# Fitting a minibinder to a zonular occludens toxin domain protein

The surface this binder covers runs from a stretch of β-strands, over an exposed loop, to a largely nonpolar patch between helices. It belongs to a zonular occludens toxin domain-containing protein from the Terrabacteria group.

Target sequence: MHIIGVQGGYGNGKTFTSVVKAHQWAAASGAKLFANFPLRGAYLFDHYTDWYRVADVHGSVIIFDESQTNFDSRTWGANGQIIMTQVINYVRKLNSLIMFVLPSFQNVDTRIRQITDVLIDCHKSRSGTIVNYVYDFQDKQYGDKGRLLNTWAMPKAAQKKVHDLKLYSTHSMVHKFPTPPPNKVDGFFKELDKRHQAALERHYGKQYLTIETLDKEELNIYEYAAM

Starting binder: MKSRKELNKEIMRLFREFLKEKLGDEQSEEIYDRVKNSPSFNEFLTSFKQLNEELLFQFVDKYEDLLEFFFDDFFEFFR

None of these binders has been made or tested, and all structures and binding effects are computed.

The binder is a 79-residue helical protein. Its third helix lies on the target's strands, while its long fourth helix passes the loop around target Ser127 and ends near target Val20 and Val162. Each trial makes replacements in the running best, which at first is the starting binder.

## The strands and the serine loop

The first trial evaluates asparagine 42 to glycine with lysine 49 to tryptophan, and the result is predicted to bind far more loosely than the running best. Binder Asn42 only grazes the target near Asn150, while Lys49 rests against target Tyr133. The variant has no reliable pose, so the contacts cannot say why it suffers. Glycine may loosen the helix, or tryptophan may be too bulky.

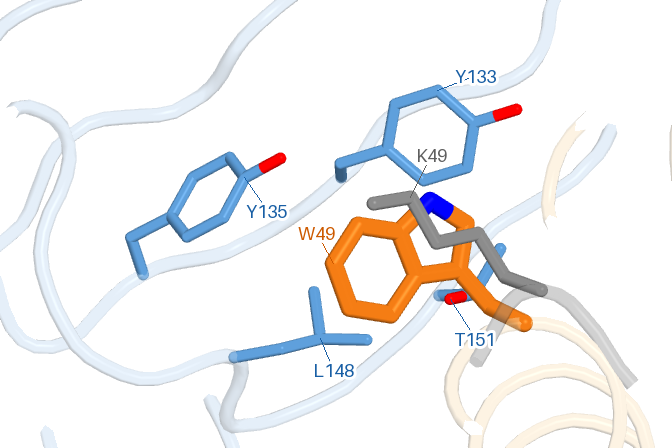
Lysine 49 to tryptophan near target Tyr133 and Leu148, with the old side chain in gray, the new one in orange and target residues in blue. Here and below, any dashes link polar atoms that lie close in one sampled model; some don't hold up in repeat predictions, and the text doesn't count them.

Valine 60 to asparagine with aspartate 61 to arginine seems, in the model, to hurt binding badly. Binder Val60 sits against target Thr129, and Asp61 hydrogen bonds to target Ser125 and Ser127. Again the variant cannot be placed with confidence. A short carboxylate suits hydroxyls and backbone amides, whereas arginine offers donors and brings positive charge close to target Arg126.

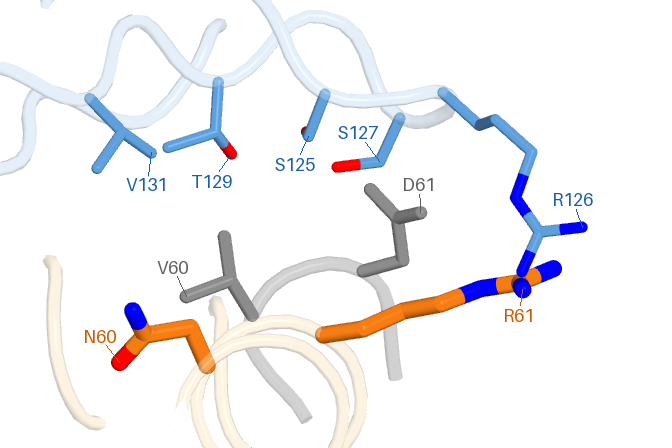
Valine 60 to asparagine and aspartate 61 to arginine beside target Ser125, Arg126, Ser127 and Thr129.

## The helical patch

The variant with phenylalanine 71 to tryptophan and phenylalanine 74 to tryptophan is predicted to bind more strongly. Binder Trp71 keeps target Met154 and Ala158 and trades Val162 for Pro155. Trp74 covers target Val20, Gln24 and Val162, as the phenylalanine does, and binder Asn42 gains a hydrogen bond to the backbone of target Met227. Larger rings plausibly bury more nonpolar surface, though their shares cannot be separated. Both are carried forward.

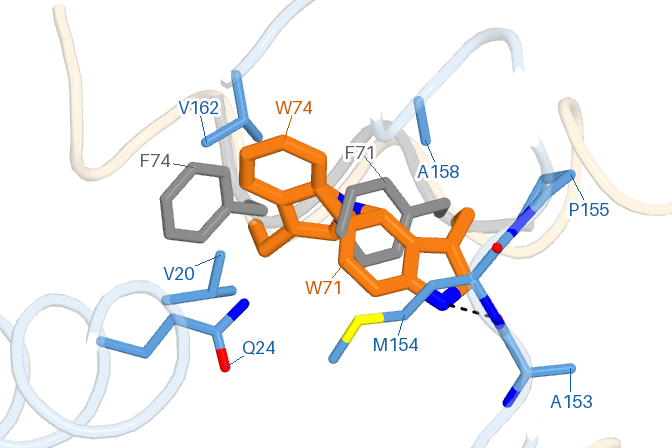
Phenylalanines 71 and 74 to tryptophan against target Val20, Gln24, Met154, Ala158 and Val162.

Next come aspartate 72 to glutamate and phenylalanine 75 to isoleucine, giving a binder predicted to be about as tight as the running best. Glu72 preserves the salt bridge to target Lys161, and Ile75 leans on that lysine as the ring does. With an acid still an acid and a hydrophobe still a hydrophobe, little changes at either position. Neither is kept.

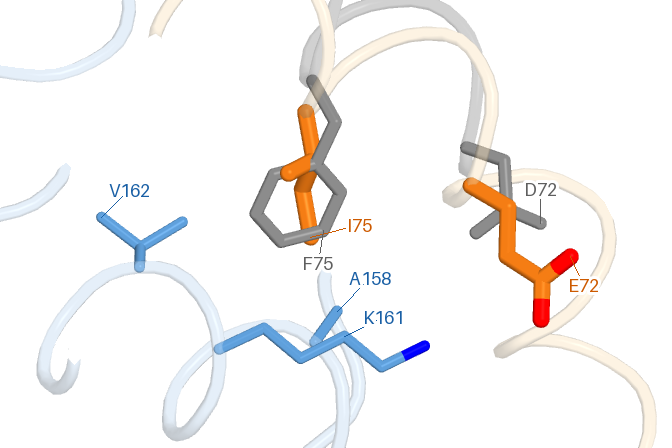
Aspartate 72 to glutamate and phenylalanine 75 to isoleucine near target Lys161 and Val162.

## Along the fourth helix

Glutamate 53 to isoleucine with glutamate 64 to glycine appears to cost a great deal of predicted binding. Binder Glu53 hydrogen bonds to target Tyr133, and Glu64 lies on target Pro155 while bonding to the backbone of Lys156. No dependable pose emerges. Neither new side chain can hydrogen bond, and glycine may also weaken the helix.

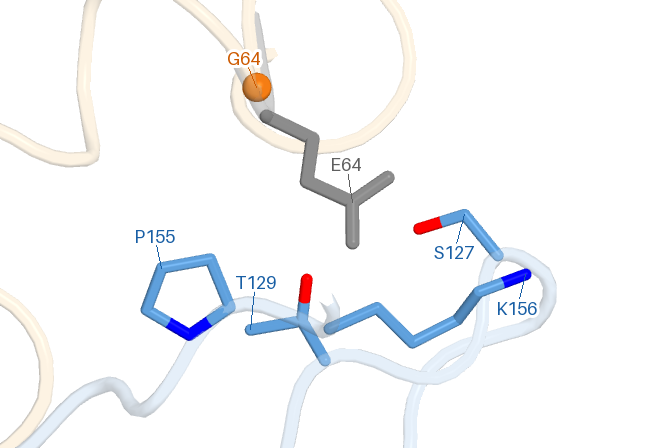
Glutamate 64 to glycine near target Pro155 and Lys156, with the variant laid onto the earlier design's pose.

A variant combining glutamate 53 to asparagine, aspartate 61 to glutamate and phenylalanine 75 to aspartate is expected to bind much less strongly. Asn53 still bonds to target Tyr133 but no longer packs against it. Glu61 keeps a bond to the backbone of target Arg126 but loses those to both serines, suggesting that length matters as well as charge. Asp75 forms a salt bridge with target Lys161, which evidently does not compensate.

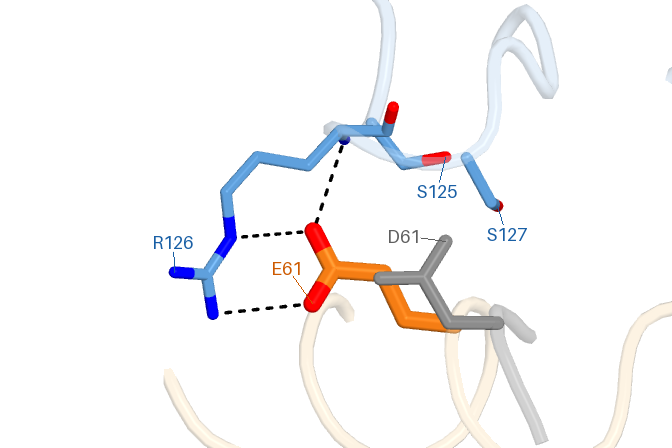
Aspartate 61 to glutamate beside target Ser125, Arg126 and Ser127.

With valine 60 to alanine and glutamate 68 to tryptophan, the modelled binder is far looser than the running best. Ala60 loses the valine's light contact with target Ser125 and Val131. Trp68 gives up a salt bridge to target Lys161 and lies against Ala157, Ala158 and Lys161. The ring may crowd this helix, or the valine may matter more than its light contacts suggest.

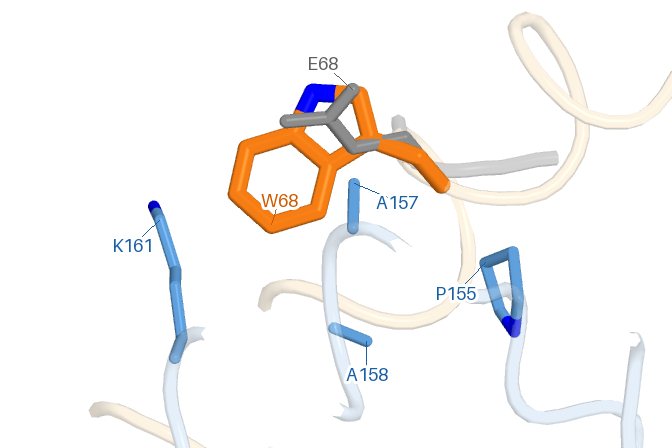
Glutamate 68 to tryptophan near target Ala157, Ala158 and Lys161.

Valine 60 to isoleucine with aspartate 61 to proline looks very damaging to predicted binding, and leaves no trustworthy pose. The added methyl group at binder position 60 is a modest change. Proline is the likelier cause, since it cannot make the aspartate's hydrogen bonds to the target's serine loop and tends to kink a helix.

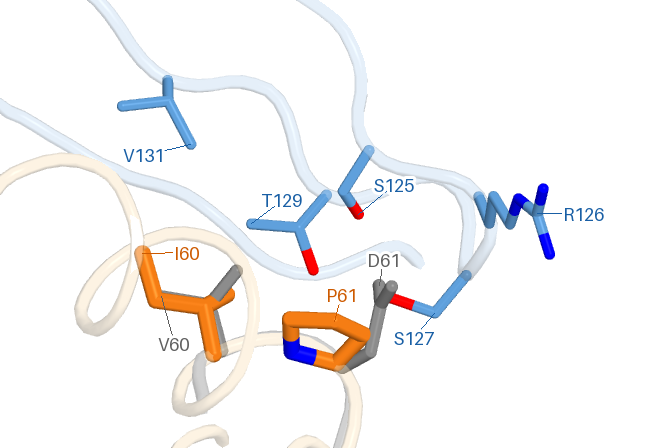
Valine 60 to isoleucine and aspartate 61 to proline beside target Ser125, Ser127 and Thr129.

The variant with phenylalanine 57 to methionine and glutamate 68 to alanine probably binds more strongly, according to the model. Met57 covers the same target residues as the ring: His123, Ser125 and Val131. Ala68 only brushes the target, so the Glu68 salt bridge to target Lys161 appears dispensable. Binder Trp74 gains contact with target Leu165 and a hydrogen bond to the backbone of Val20. Flexible methionine and small, helix-favoring alanine may together let the helix settle better. Both join the running best.

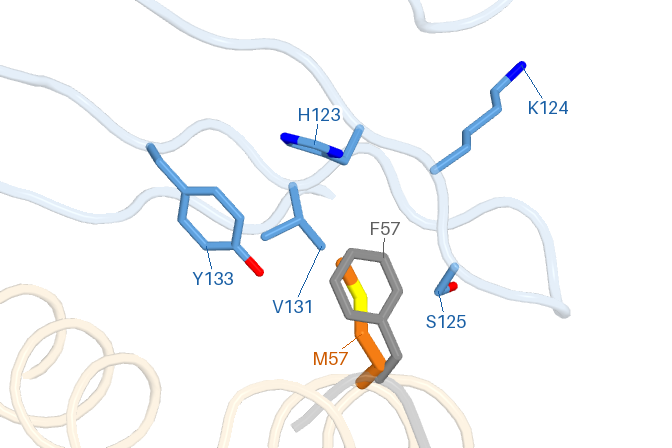
Phenylalanine 57 to methionine against target His123, Ser125 and Val131.

## The third helix and the binder's tail

Here the replacements are lysine 49 to arginine and leucine 67 to isoleucine, and predicted binding is about as tight as before. Arg49 lies against target Tyr133 and Leu148 just as lysine does, probably because both have a long stalk. Ile67 matches leucine's contact with target Pro155. The running best is unchanged.

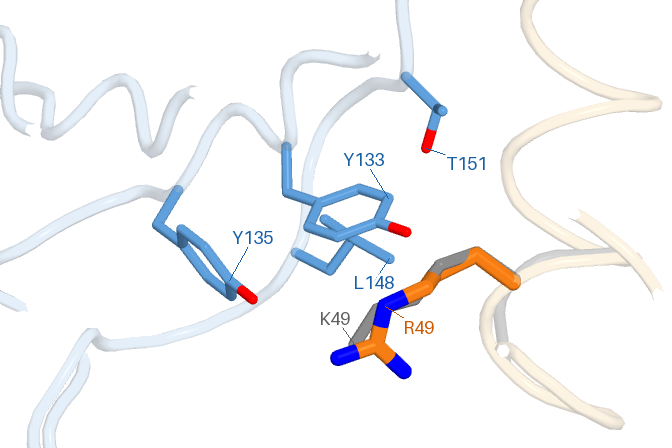
Lysine 49 to arginine beside target Tyr133 and Leu148.

Asparagine 42 to aspartate, leucine 67 to isoleucine and phenylalanine 78 to leucine together seem to help predicted binding. Asp42 only skims target Asn150, where the asparagine packs, and Ile67 stays on target Pro155. Leu78 keeps target His23 but lets go of Leu165 and Leu167. These contacts do not explain the gain. All three replacements are carried forward.

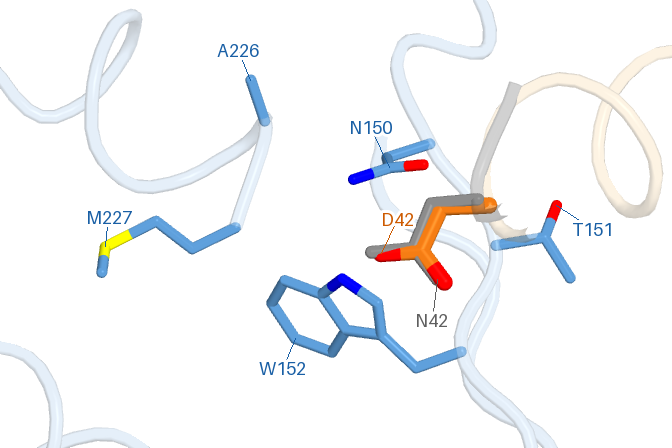
Asparagine 42 to aspartate near target Asn150, Thr151, Trp152 and Met227.

The variant with lysine 49 to arginine and arginine 79 to glutamate is expected to bind about as strongly. Arg49 again reproduces lysine's contacts with target Tyr133 and Leu148, although binder Leu56 slips off Tyr133. Binder position 79 has no lasting contact with either side chain, which may be why reversing its charge matters little. Neither is adopted.

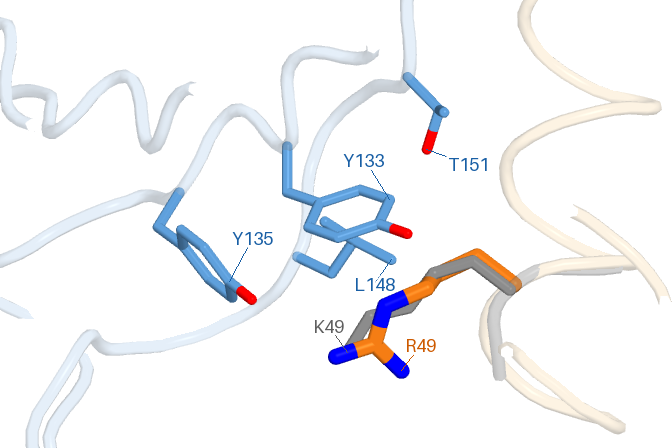
Lysine 49 to arginine near target Tyr133, Tyr135 and Leu148.

## Around target Pro155 and Ser127

This trial tests tyrosine 32 to tryptophan with glutamate 64 to proline, and the prediction is a much looser binder. Binder position 32 stays clear of the target. Pro64 loses the glutamate's hydrogen bond to target Ser127 and hardly reaches Pro155. Farther along, binder Trp74 loses target Val162, Leu165 and its bond to Val20, as might happen if proline bends the helix.

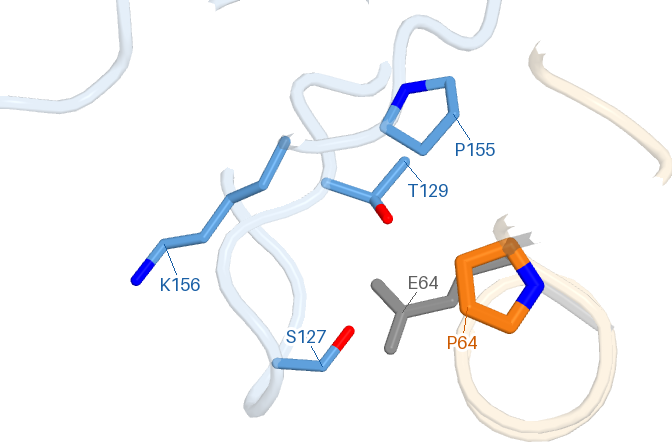
Glutamate 64 to proline near target Ser127 and Pro155.

Glutamate 64 to proline, now with aspartate 72 to glutamate, seems to hurt computed binding severely. Pro64 packs against target Pro155 but makes no bond to Ser127. Glu72 loses the salt bridge to target Lys161, and binder Trp74 and Phe75 leave target Leu165. Since Glu72 holds that bridge in an earlier trial, the proline shared by these two variants is the main suspect.

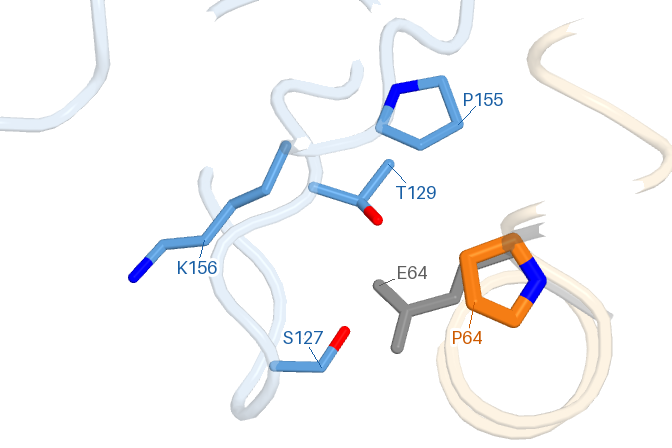
Glutamate 64 to proline near target Ser127, Pro155 and Lys156.

The variant with aspartate 61 to tyrosine, tryptophan 74 to lysine and leucine 78 to lysine is predicted to bind far less strongly. The binder shifts, leaving Tyr61 away from the serine loop and just grazing target Lys145. Neither new lysine holds the target, so the packing on target Val20, Val162 and His23 at these positions is gone. Charged side chains likely suit that patch poorly, though the loop bonds vanish at the same time.

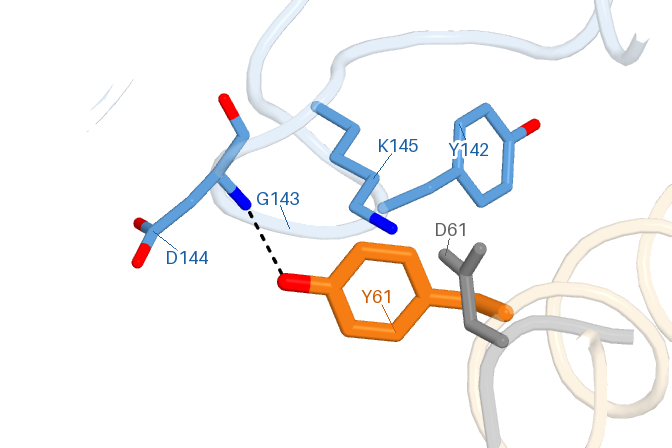
Aspartate 61 to tyrosine near target Tyr142, Asp144 and Lys145, with the old binder laid onto the new pose.

## The two ends of the interface

Threonine 46 to methionine and leucine 56 to arginine yield a binder modelled as far looser than the running best, with no convincing pose. Binder Thr46 hydrogen bonds to both the side chain and backbone of target Thr151, and methionine lacks the hydroxyl for that role. Arg56 puts a charge where leucine rests on target Tyr133. Either could be responsible.

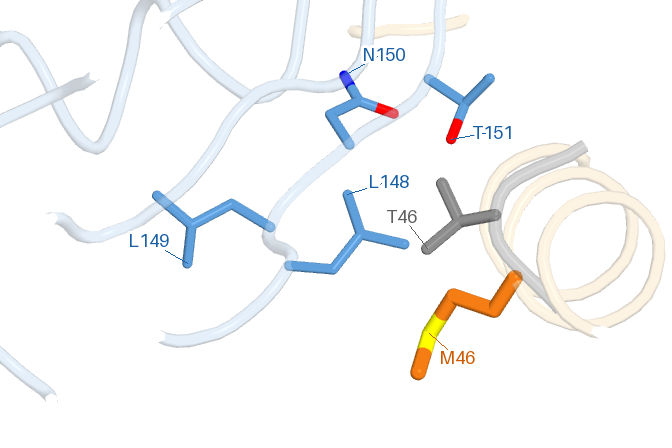
Threonine 46 to methionine near target Leu148, Asn150 and Thr151, with the variant laid onto the earlier design's pose.

Aspartate 73 to proline with phenylalanine 75 to isoleucine seems to hurt predicted binding. Binder position 73 makes no lasting contact, yet its neighbor Trp74 loses target Val162, Leu165 and the bond to Val20. Ile75 retains only target Val162, giving up Lys161 and Leu165. Isoleucine is tolerated here in an earlier trial, so distortion by proline is the likelier explanation.

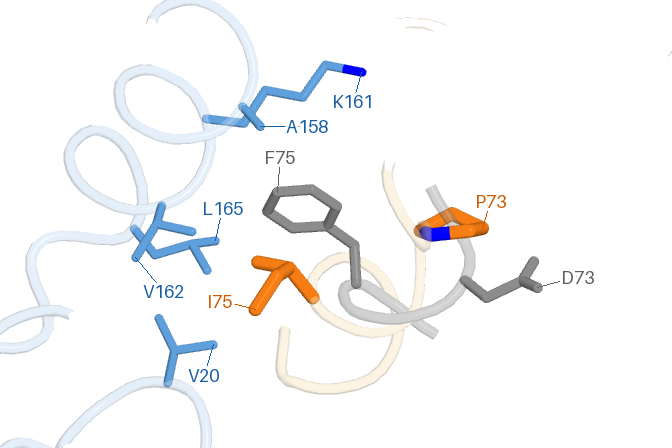
Aspartate 73 to proline and phenylalanine 75 to isoleucine near target Val20, Lys161, Val162 and Leu165.

## What this target wants

The best design overall carries Asp42, Met57, Ile67, Ala68, Trp71, Trp74 and Leu78. It has a confidently modelled interface and is predicted to bind far better than the start.

Final binder: MKSRKELNKEIMRLFREFLKEKLGDEQSEEIYDRVKNSPSFDEFLTSFKQLNEELLMQFVDKYEDLIAFFWDDWFEFLR

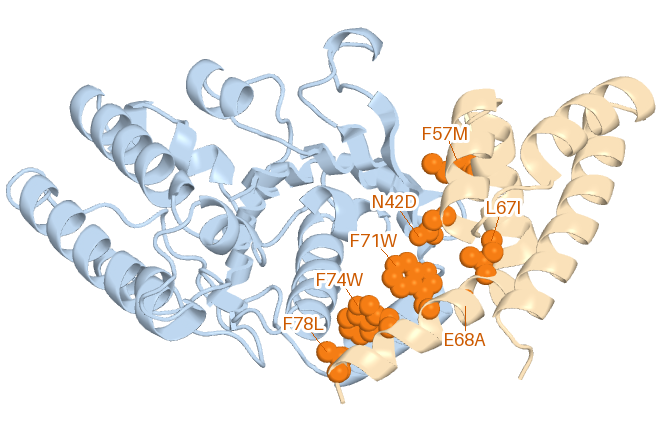
The whole final complex, with the target in pale blue, the binder in pale orange and side chains that differ from the start as orange spheres.

On the strands, the predictions favor keeping a hydroxyl at binder position 46 for target Thr151, and surrounding target Tyr133 with lysine or arginine at 49, glutamate at 53 and leucine at 56. At the serine loop they favor short, acidic Asp61, flanked by Val60 and Glu64. Every variant that alters one of these three fares far worse, although always alongside another replacement.

Elsewhere they favor nonpolar side chains: methionine at binder position 57, leucine or isoleucine at 67, small alanine at 68, and hydrophobes at 75 and 78. Tryptophans at 71 and 74 cover the helical patch, and in the final model each also hydrogen bonds to the target's backbone. Asp72 supplies a salt bridge to target Lys161 at the edge.

The predictions argue against proline or glycine in the contacting helices, bulk at binder positions 49 and 68, and charges in place of the hydrophobes on the helical patch.